# Shaping a Nanobody Against Holo-[acyl-carrier-protein] Synthase

Bacterial holo-[acyl-carrier-protein] synthase activates acyl carrier protein by attaching a phosphopantetheine arm to it. The site considered here consists of helices and their connecting loops, with a mixture of nonpolar and charged side chains.

Target sequence: MIAGMGIDIIEIERIKGVFEKRGEKFIKRVYTEDELKYCHTFAEPFTHLAARFSAKEAYYKAVGFGVISFHEIEVYNLPTGKPEIRLHGETLARWESIGSPRIHVSLSHNRLMATAVVVLEGERLNGGNGT

Starting nanobody sequence: EVQLLESGGGEVQPGGSLRLSCAASGFRIIRYTMSWYRQAPGKQREWVSTIKVLGYTEYAESVKGRFTISRDNAKNTLYLQMSSLRAEDTAVYYCARLKPIPGNGEYLEADVWGQGTLVTVKP

Predicted structure:
């Protein structure tokens, strides 16, 4: 059963602009060290940073509980290149409290835009029952 | 206009230190991978060091532990701090901006070069 779904799209240039303005503050607040290690291997790292930013936004839209910390939502890649989400800290604890739904993620981009979709698979999230 | 201007070269004794600067205009260095190259007389230009967009640094084996690449976003300037200099470090040093090759975003190529600054390590 689909327990939640979120989608996000963002201009890659917006991520570049924030990085120019805030530098390390932006990077450390949003991305894990492992995400940065992965993204810096590409000639165009901002494409991949923007896609990960969209995935973090899409996750919060899928759960519907509001933003705790983007740093606690980590996108990583399997050896096949397939993206996955790993949660940390308070975000992990919140996810466990709603029944640990399986997290599916997909990323896409072109030269200008990055997008992500997140689907939560599991039991229906509580709070909609009672009518 | 996009430009790179190196400075800080000169003569130095073996074991000495120099700091090279590369002032950028027409673009923001923090948006690009930036590199230092050098060319000794009669030799091909060789890679020295790179600082990637996200701040990760890489060094040629011959300079590792002796050279440090850095940048200052406020001054829009790339640096190469050189220490424990040796005669084989004598070269013209160039800074370069790297961009993805058109149609192949996995490889970088230098698209803007400075005119170079001479470093001479006396025998």
């Amino acid at each position: 059963m689909i327990a939640g779904m979120g989608i996000d799209i963002i201009e890659i240039e917006r991520i570049k602009g924030v990085f120019e303005k805030r530098g390390e503050k932006f990077i450390k607040r949003v991305y894990t060290e492992d995400e940065l290690k992965y993204c810096h291997t590409f000639a165009e790292p901002f494409t991949h940073l923007a896609a990960r930013f969209s995935a973090k936004e899409a996750y919060y839209k899928a759960v519907g509980f509001g933003v705790i910390s983007f740093h606690e939502i980590e996108v990583y890649n399997l050896p096949t290149g397939k993206p996955e989400i790993r949660l940390h800290g308070e975000t992990l604890a919140r996810w466990e409290s709603i029944g640990s739904p399986r997290i599916h993620v997909s990323l896409s981009h072109n030269r200008l835009m990055a997008t992500a979709v997140v689907v939560l698979e599991g039991e229906r999230l509580n709070g909609g029952n009672g009518t | 206009e996009v430009q790179l201007l190196e400075s800080g070269g000169g003569e130095v004794q073996p074991g000495g230190s120099l700091r090279l600067s590369c002032a950028a205009s027409g673009f923001r260095i923090i948006r690009y991978t930036m590199s230092w190259y050098r060319q000794a007389p009669g030799k091909q230009r060789e890679w020295v060091s790179t600082i990637k967009v996200l701040g990760y640094t890489e060094y040629a084996e011959s300079v590792k532990g002796r050279f440090t690449i850095s940048r200052d976003n406020a001054k829009n300037t790339l640096y190469l701090q050189m220490s424990s200099l040796r005669a084989e470090d004598t070269a013209v040093y160039y800074c370069a901006r790297l961009k993805p090759i058109p149609g192949n975003g996995e490889y970088l190529e230098a698209d803007v070069w400075g005119q170079g600054t001479l470093v001479t390590v006396k025998p």

Residues are numbered sequentially along each chain, not by an antibody scheme. All structures and effects on binding are computed, not measured, and reflect how a prediction model judges the interface. Each trial is compared with the template, the best design so far.

## Trial 1: L54T

L54T, in CDR2, is predicted to diminish binding. The binder's Leu54 lies against target Cys39, His40, Pro45 and Leu49. The variant cannot be placed reliably on the target, but the shorter, more polar threonine probably fills this largely nonpolar patch less well. Leucine stays.

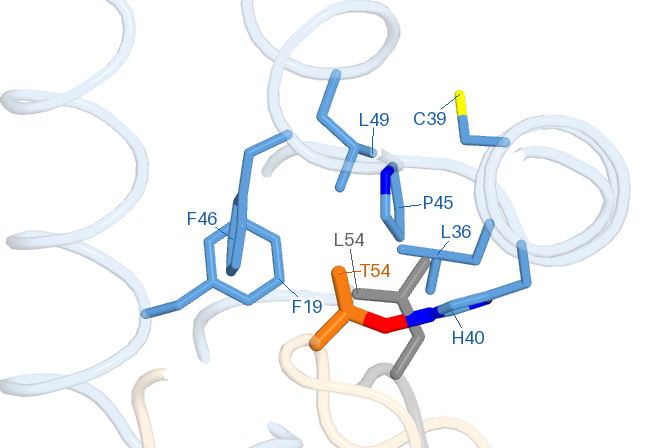
L54T is shown with the old side chain in gray, the new one in orange and target residues, including Cys39, His40, Pro45 and Leu49, in blue. Here and below, any dashes link polar atoms that lie close in one sampled model; the description keeps to bonds found in a majority of the models.

## Trial 2: I30V

With I30V in CDR1, the nanobody is expected to be a weaker binder. Its Ile30 rests on target Phe19 and Glu20. Valine's contacts are uncertain, though having one carbon fewer may loosen that fit. The template is unchanged.

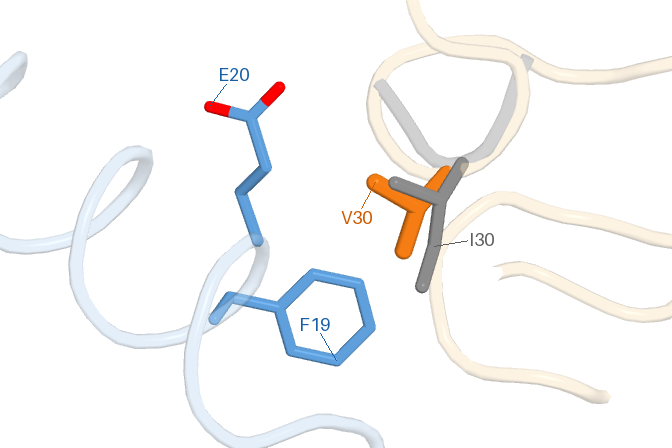
I30V appears beside target Phe19 and Glu20.

## Trial 3: Y56K

The CDR2 substitution Y56K lowers predicted binding. Tyr56 of the binder touches target Leu36, Lys37 and His40 and hydrogen-bonds to the Lys37 backbone. No dependable arrangement emerges for the variant, but a flexible, charged lysine seems a poor replacement for a broad ring. Tyrosine is retained.

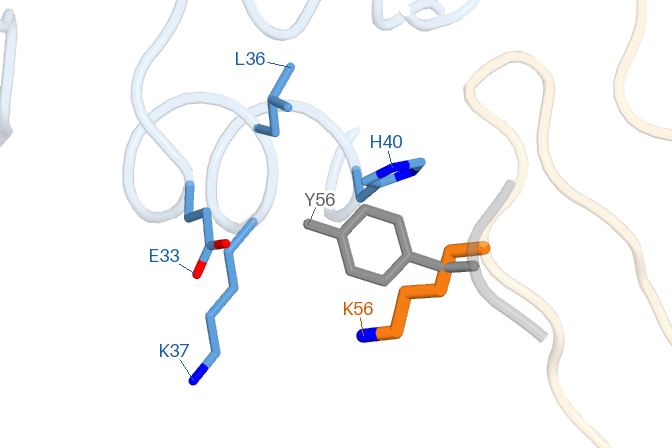
Y56K is drawn with target Glu33, Leu36, Lys37 and His40.

## Trial 4: L108D

L108D, in CDR3, is expected to give a weaker binder. The nanobody's Leu108 meets target Ala43, whose methyl side chain offers nothing to stabilize a charge. That could disfavor aspartate, although the variant's position is unresolved. The substitution is dropped.

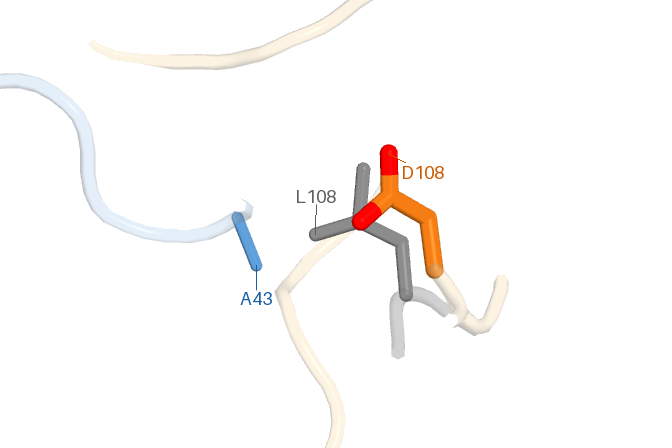
L108D is overlaid on the earlier design's pose, next to target Ala43.

## Trial 5: E106H

E106H, also in CDR3, is predicted to boost binding. The binder's Glu106 only grazes target Ala43, whereas His106 hydrogen-bonds to the backbone of target Thr41 and leans against Phe42. Histidine likely suits this loop because its ring combines a flat surface with hydrogen-bonding nitrogens.

Elsewhere, binder Leu54 reaches target Phe19, and binder Gly105 forms a backbone-to-backbone hydrogen bond with target Ala43. This variant becomes the template.

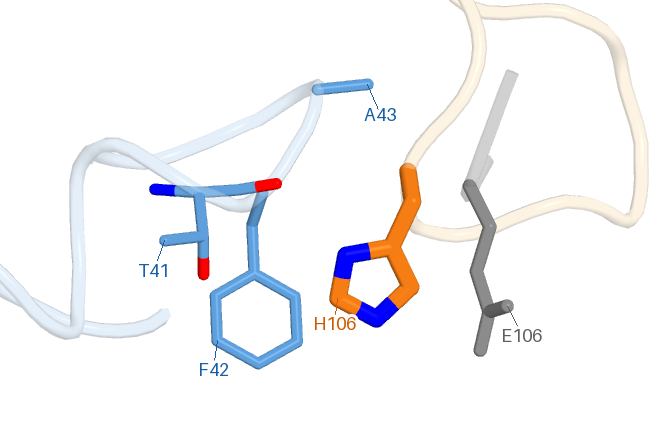
E106H is shown with target Thr41, Phe42 and Ala43.

## Trial 6: R31K

R31K, in CDR1, is predicted to diminish binding sharply. The template's Arg31 forms salt bridges with target Glu13 and Glu20. Lysine keeps the positive charge, so charge alone appears insufficient here. Without a trustworthy model of the variant complex, the cause remains open. The template stands.

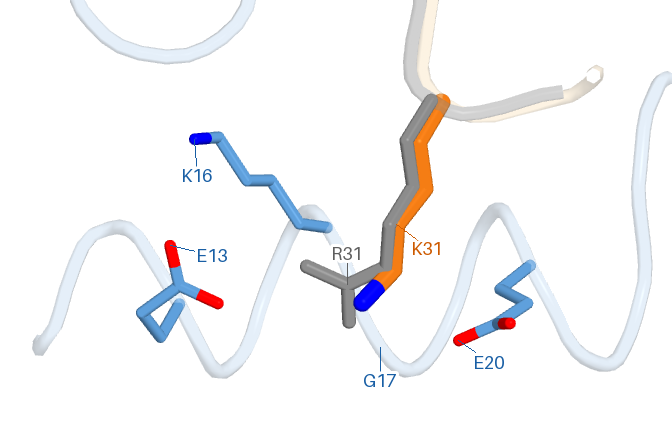
R31K appears among target Glu13, Lys16, Gly17 and Glu20.

## Trial 7: V53L

The nanobody carrying V53L in CDR2 is expected to be a much weaker binder. Its Val53 fits against target Pro45 and Phe46. Leucine is also nonpolar, but it is longer and branches differently, so shape may be the difficulty. Its placement is too uncertain to confirm this, and valine stays.

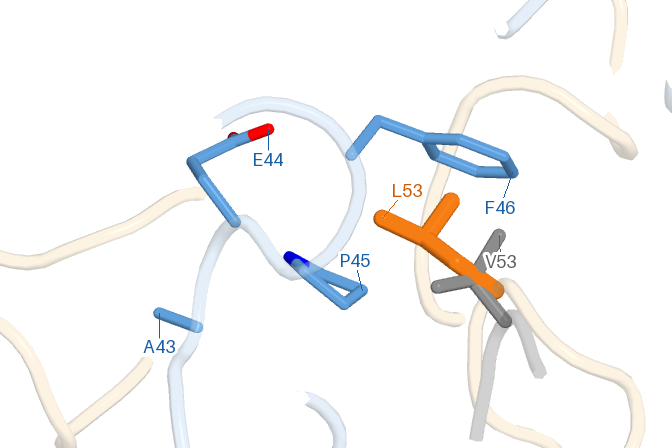
V53L is drawn beside target Ala43, Glu44, Pro45 and Phe46.

## Trial 8: R31L

The nanobody carrying R31L in CDR1 is expected to be a stronger binder. Arginine's salt bridges to target Glu13 and Glu20 give way to leucine's packing against Glu20 and Phe46, while binder Val53 gains contact with target Phe19.

Exposed salt bridges often contribute little because water competes for the charges. Covering Phe46 with a nonpolar side chain may be worth more, a benefit that lysine would be less able to supply. R31L joins the template.

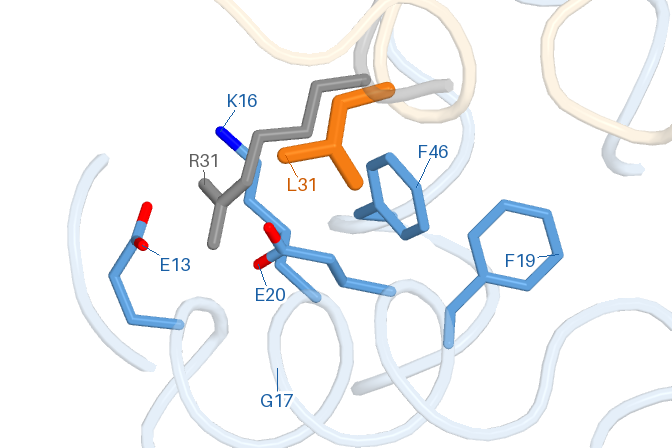
R31L is shown with target residues including Glu13, Phe19, Glu20 and Phe46.

## Trial 9: G105E and Y107G

Together, the CDR3 substitutions G105E and Y107G are predicted to boost binding. The binder's Glu105 keeps the backbone hydrogen bond to target Ala43 and adds packing against Phe42, presumably through side-chain carbons that glycine lacks. Binder position 107 hardly meets Ala43 as either tyrosine or glycine.

New packing also links binder Lys52, Pro100 and His106 to target His40, Glu44 and Thr41, respectively. Neither substitution is tested alone, so the gain belongs to the pair. Both are carried forward.

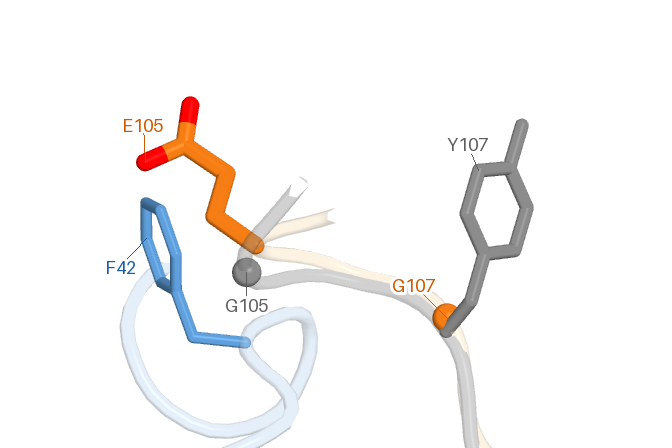
G105E and Y107G appear with target Phe42.

## Trial 10: R28G and L54Y

Combining R28G in CDR1 with L54Y in CDR2 greatly diminishes predicted binding. Glycine removes the salt bridge between binder Arg28 and target Glu20. Tyrosine keeps leucine's contacts with target Cys39, His40, Pro45 and Leu49 and adds Leu36, but loses Phe19 and Ile27.

Binder Tyr56 also loses its hold on target Leu36 and the Lys37 backbone, perhaps displaced by the new ring, although binder Leu31 gains contact with target Lys16. Either substitution could be responsible, and neither is kept.

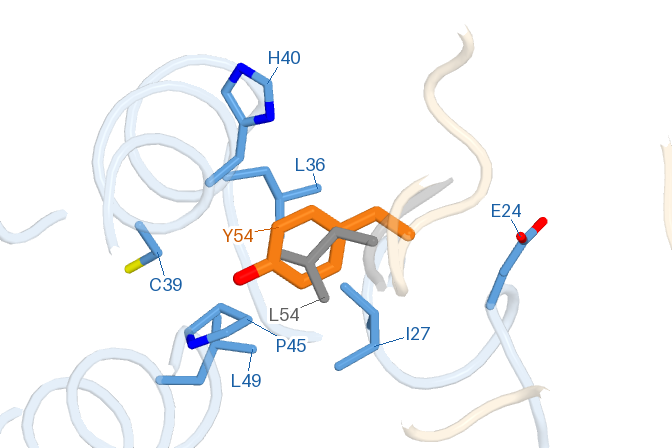
L54Y is drawn among target residues including Ile27, Leu36, Cys39, His40 and Leu49.

## Trial 11: I30E

A far weaker binder is expected from I30E in CDR1. Like isoleucine, glutamate touches target Phe19, but the contact with Glu20 disappears. Placing a carboxylate beside an aromatic ring and near another acid is probably unfavorable, even though binder Leu31 now also reaches Phe19. The template keeps Ile30.

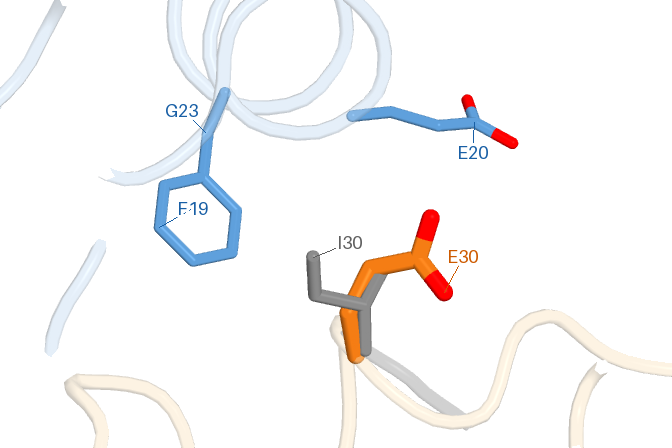
I30E is shown beside target Phe19, Glu20 and Gly23.

## Trial 12: H106G

H106G, in CDR3, is predicted to diminish binding greatly. Glycine merely brushes target Thr41 and Ala43, giving up histidine's hydrogen bond to the Thr41 backbone and its packing against Thr41 and Phe42. Binder Lys52 also loses a hydrogen bond to the backbone of target His40. The histidine appears to anchor this region and is retained.

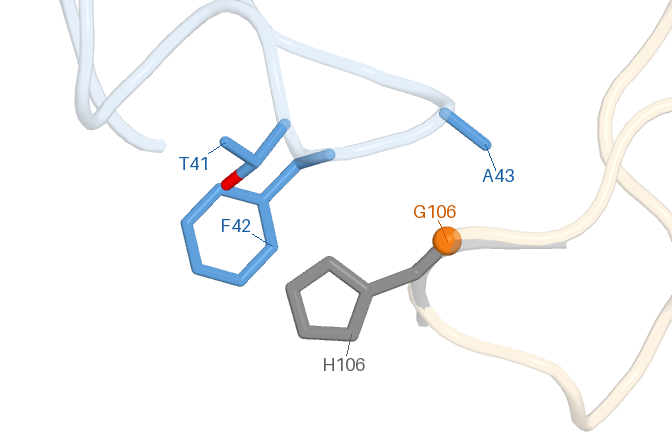
H106G appears with target Thr41, Phe42 and Ala43.

## Trial 13: Y56K

Made on the current template, Y56K is expected to yield a much weaker binder. Lysine still touches target His40, but lacks tyrosine's contact with Leu36 and its hydrogen bond to the Lys37 backbone. Binder Lys52 also stops packing against His40. These losses support the inference from trial 3, and tyrosine stays.

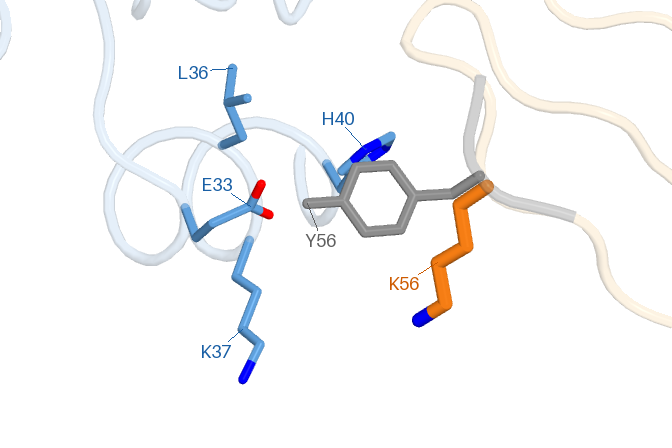
Y56K is shown near target Glu33, Leu36, Lys37 and His40.

## Trial 14: V53E and G107I

Pairing V53E in CDR2 with G107I in CDR3 is predicted to diminish binding severely. The binder's Glu53 remains against target Pro45 and Phe46, but loses Phe19 and brings its negative charge close to Glu44. Position 107 still makes only glancing contact with target Ala43.

Binder Glu105 gains a hydrogen bond to target His48, while binder His106 loses its packing against target Thr41. Repulsion and poorer packing at position 53 are plausible causes, though G107I may contribute. Both substitutions are discarded.

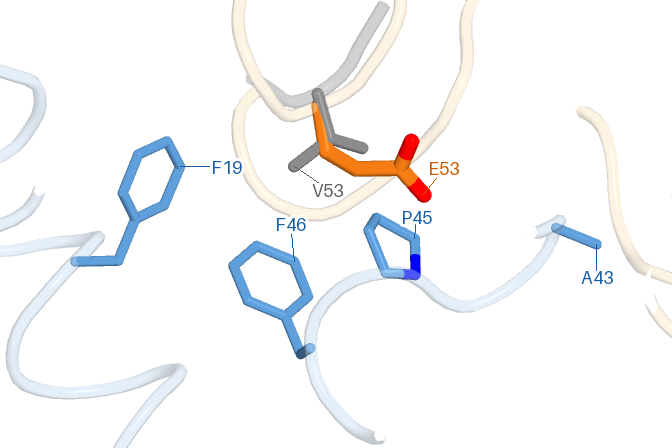
V53E is drawn with target Phe19, Ala43, Pro45 and Phe46.

## Trial 15: Y56I and H106P

With Y56I in CDR2 and H106P in CDR3, the design is expected to be a far weaker binder. Both original side chains pack against the target and hydrogen-bond to its backbone, at Lys37 and Thr41, respectively. Neither new side chain can form such a bond, and proline may also distort the loop. The variant's binding geometry is unclear and the two effects cannot be separated. The template is unchanged.

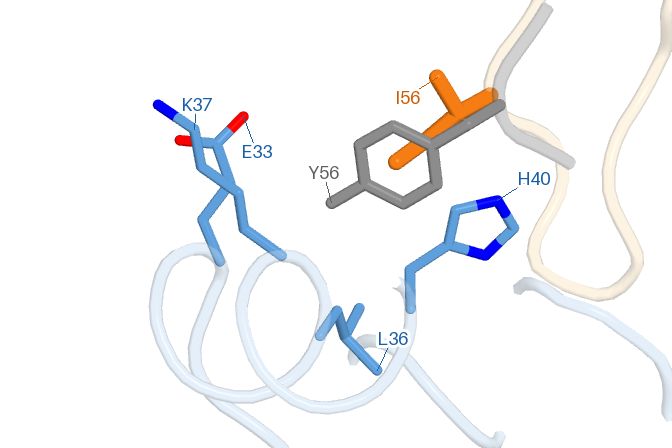
Y56I appears beside target Glu33, Leu36, Lys37 and His40.

## Trial 16: L54D and P100Q

L54D in CDR2 and P100Q in CDR3 together diminish predicted binding by a large margin. Aspartate touches and hydrogen-bonds to target His40, but abandons leucine's contacts with Phe19, Ile27, Cys39, Pro45 and Leu49. Glutamine keeps proline's contact with target Ala43 and loses Glu44.

Binder Leu31, Lys52 and Tyr56 also lose packing against target Glu20, His40 and Leu36, respectively. A charge in the nonpolar patch is a likely cause, although its effect is not isolated. Neither substitution is kept.

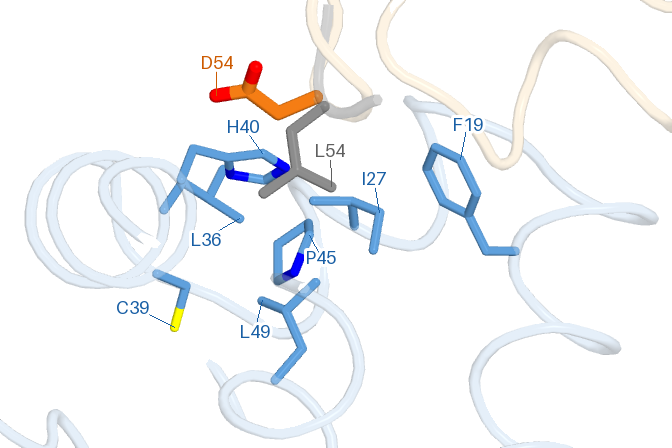
L54D is shown among target residues including Phe19, Ile27, Cys39, His40, Pro45 and Leu49.

## The final design

The best design is the template from trial 9, carrying R31L, G105E, E106H and Y107G. It is expected to be a much stronger binder than the starting nanobody, and its interface is modelled with confidence.

Final sequence: EVQLLESGGGEVQPGGSLRLSCAASGFRIILYTMSWYRQAPGKQREWVSTIKVLGYTEYAESVKGRFTISRDNAKNTLYLQMSSLRAEDTAVYYCARLKPIPGNEHGLEADVWGQGTLVTVKP

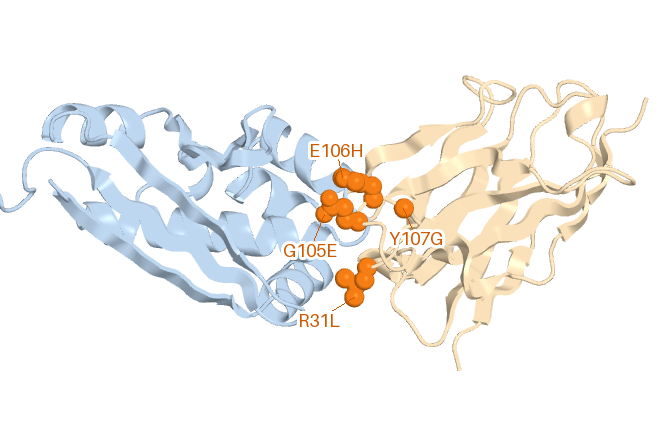
The whole final complex shows the target in pale blue, the binder in pale orange and side chains that differ from the start as orange spheres.

## What this target wants from a binder

The predictions favor closely fitting nonpolar side chains at the center. Binder Leu54 occupies the patch lined by target Phe19, Ile27, Cys39, His40, Pro45 and Leu49, while binder Ile30, Leu31 and Val53 between them cover target Phe19 and Phe46.

Around this center, they favor residues that both pack and hydrogen-bond to the target's backbone: binder Tyr56 with target Lys37, Lys52 with His40, His106 with Thr41, and Glu105, through its own backbone, with Ala43. The favored design also keeps binder Leu108 and Pro100 against target Ala43, and the salt bridge from binder Arg28 to target Glu20.

The predictions argue against introducing charge at binder positions 30, 56 and 108 and, on the weaker evidence of paired substitutions, at 53 and 54. They also disfavor threonine at 54, lysine at 31 and removal of the ring at 106. Even I30V and V53L lower predicted binding, which suggests that the center needs a particular shape as well as nonpolar character.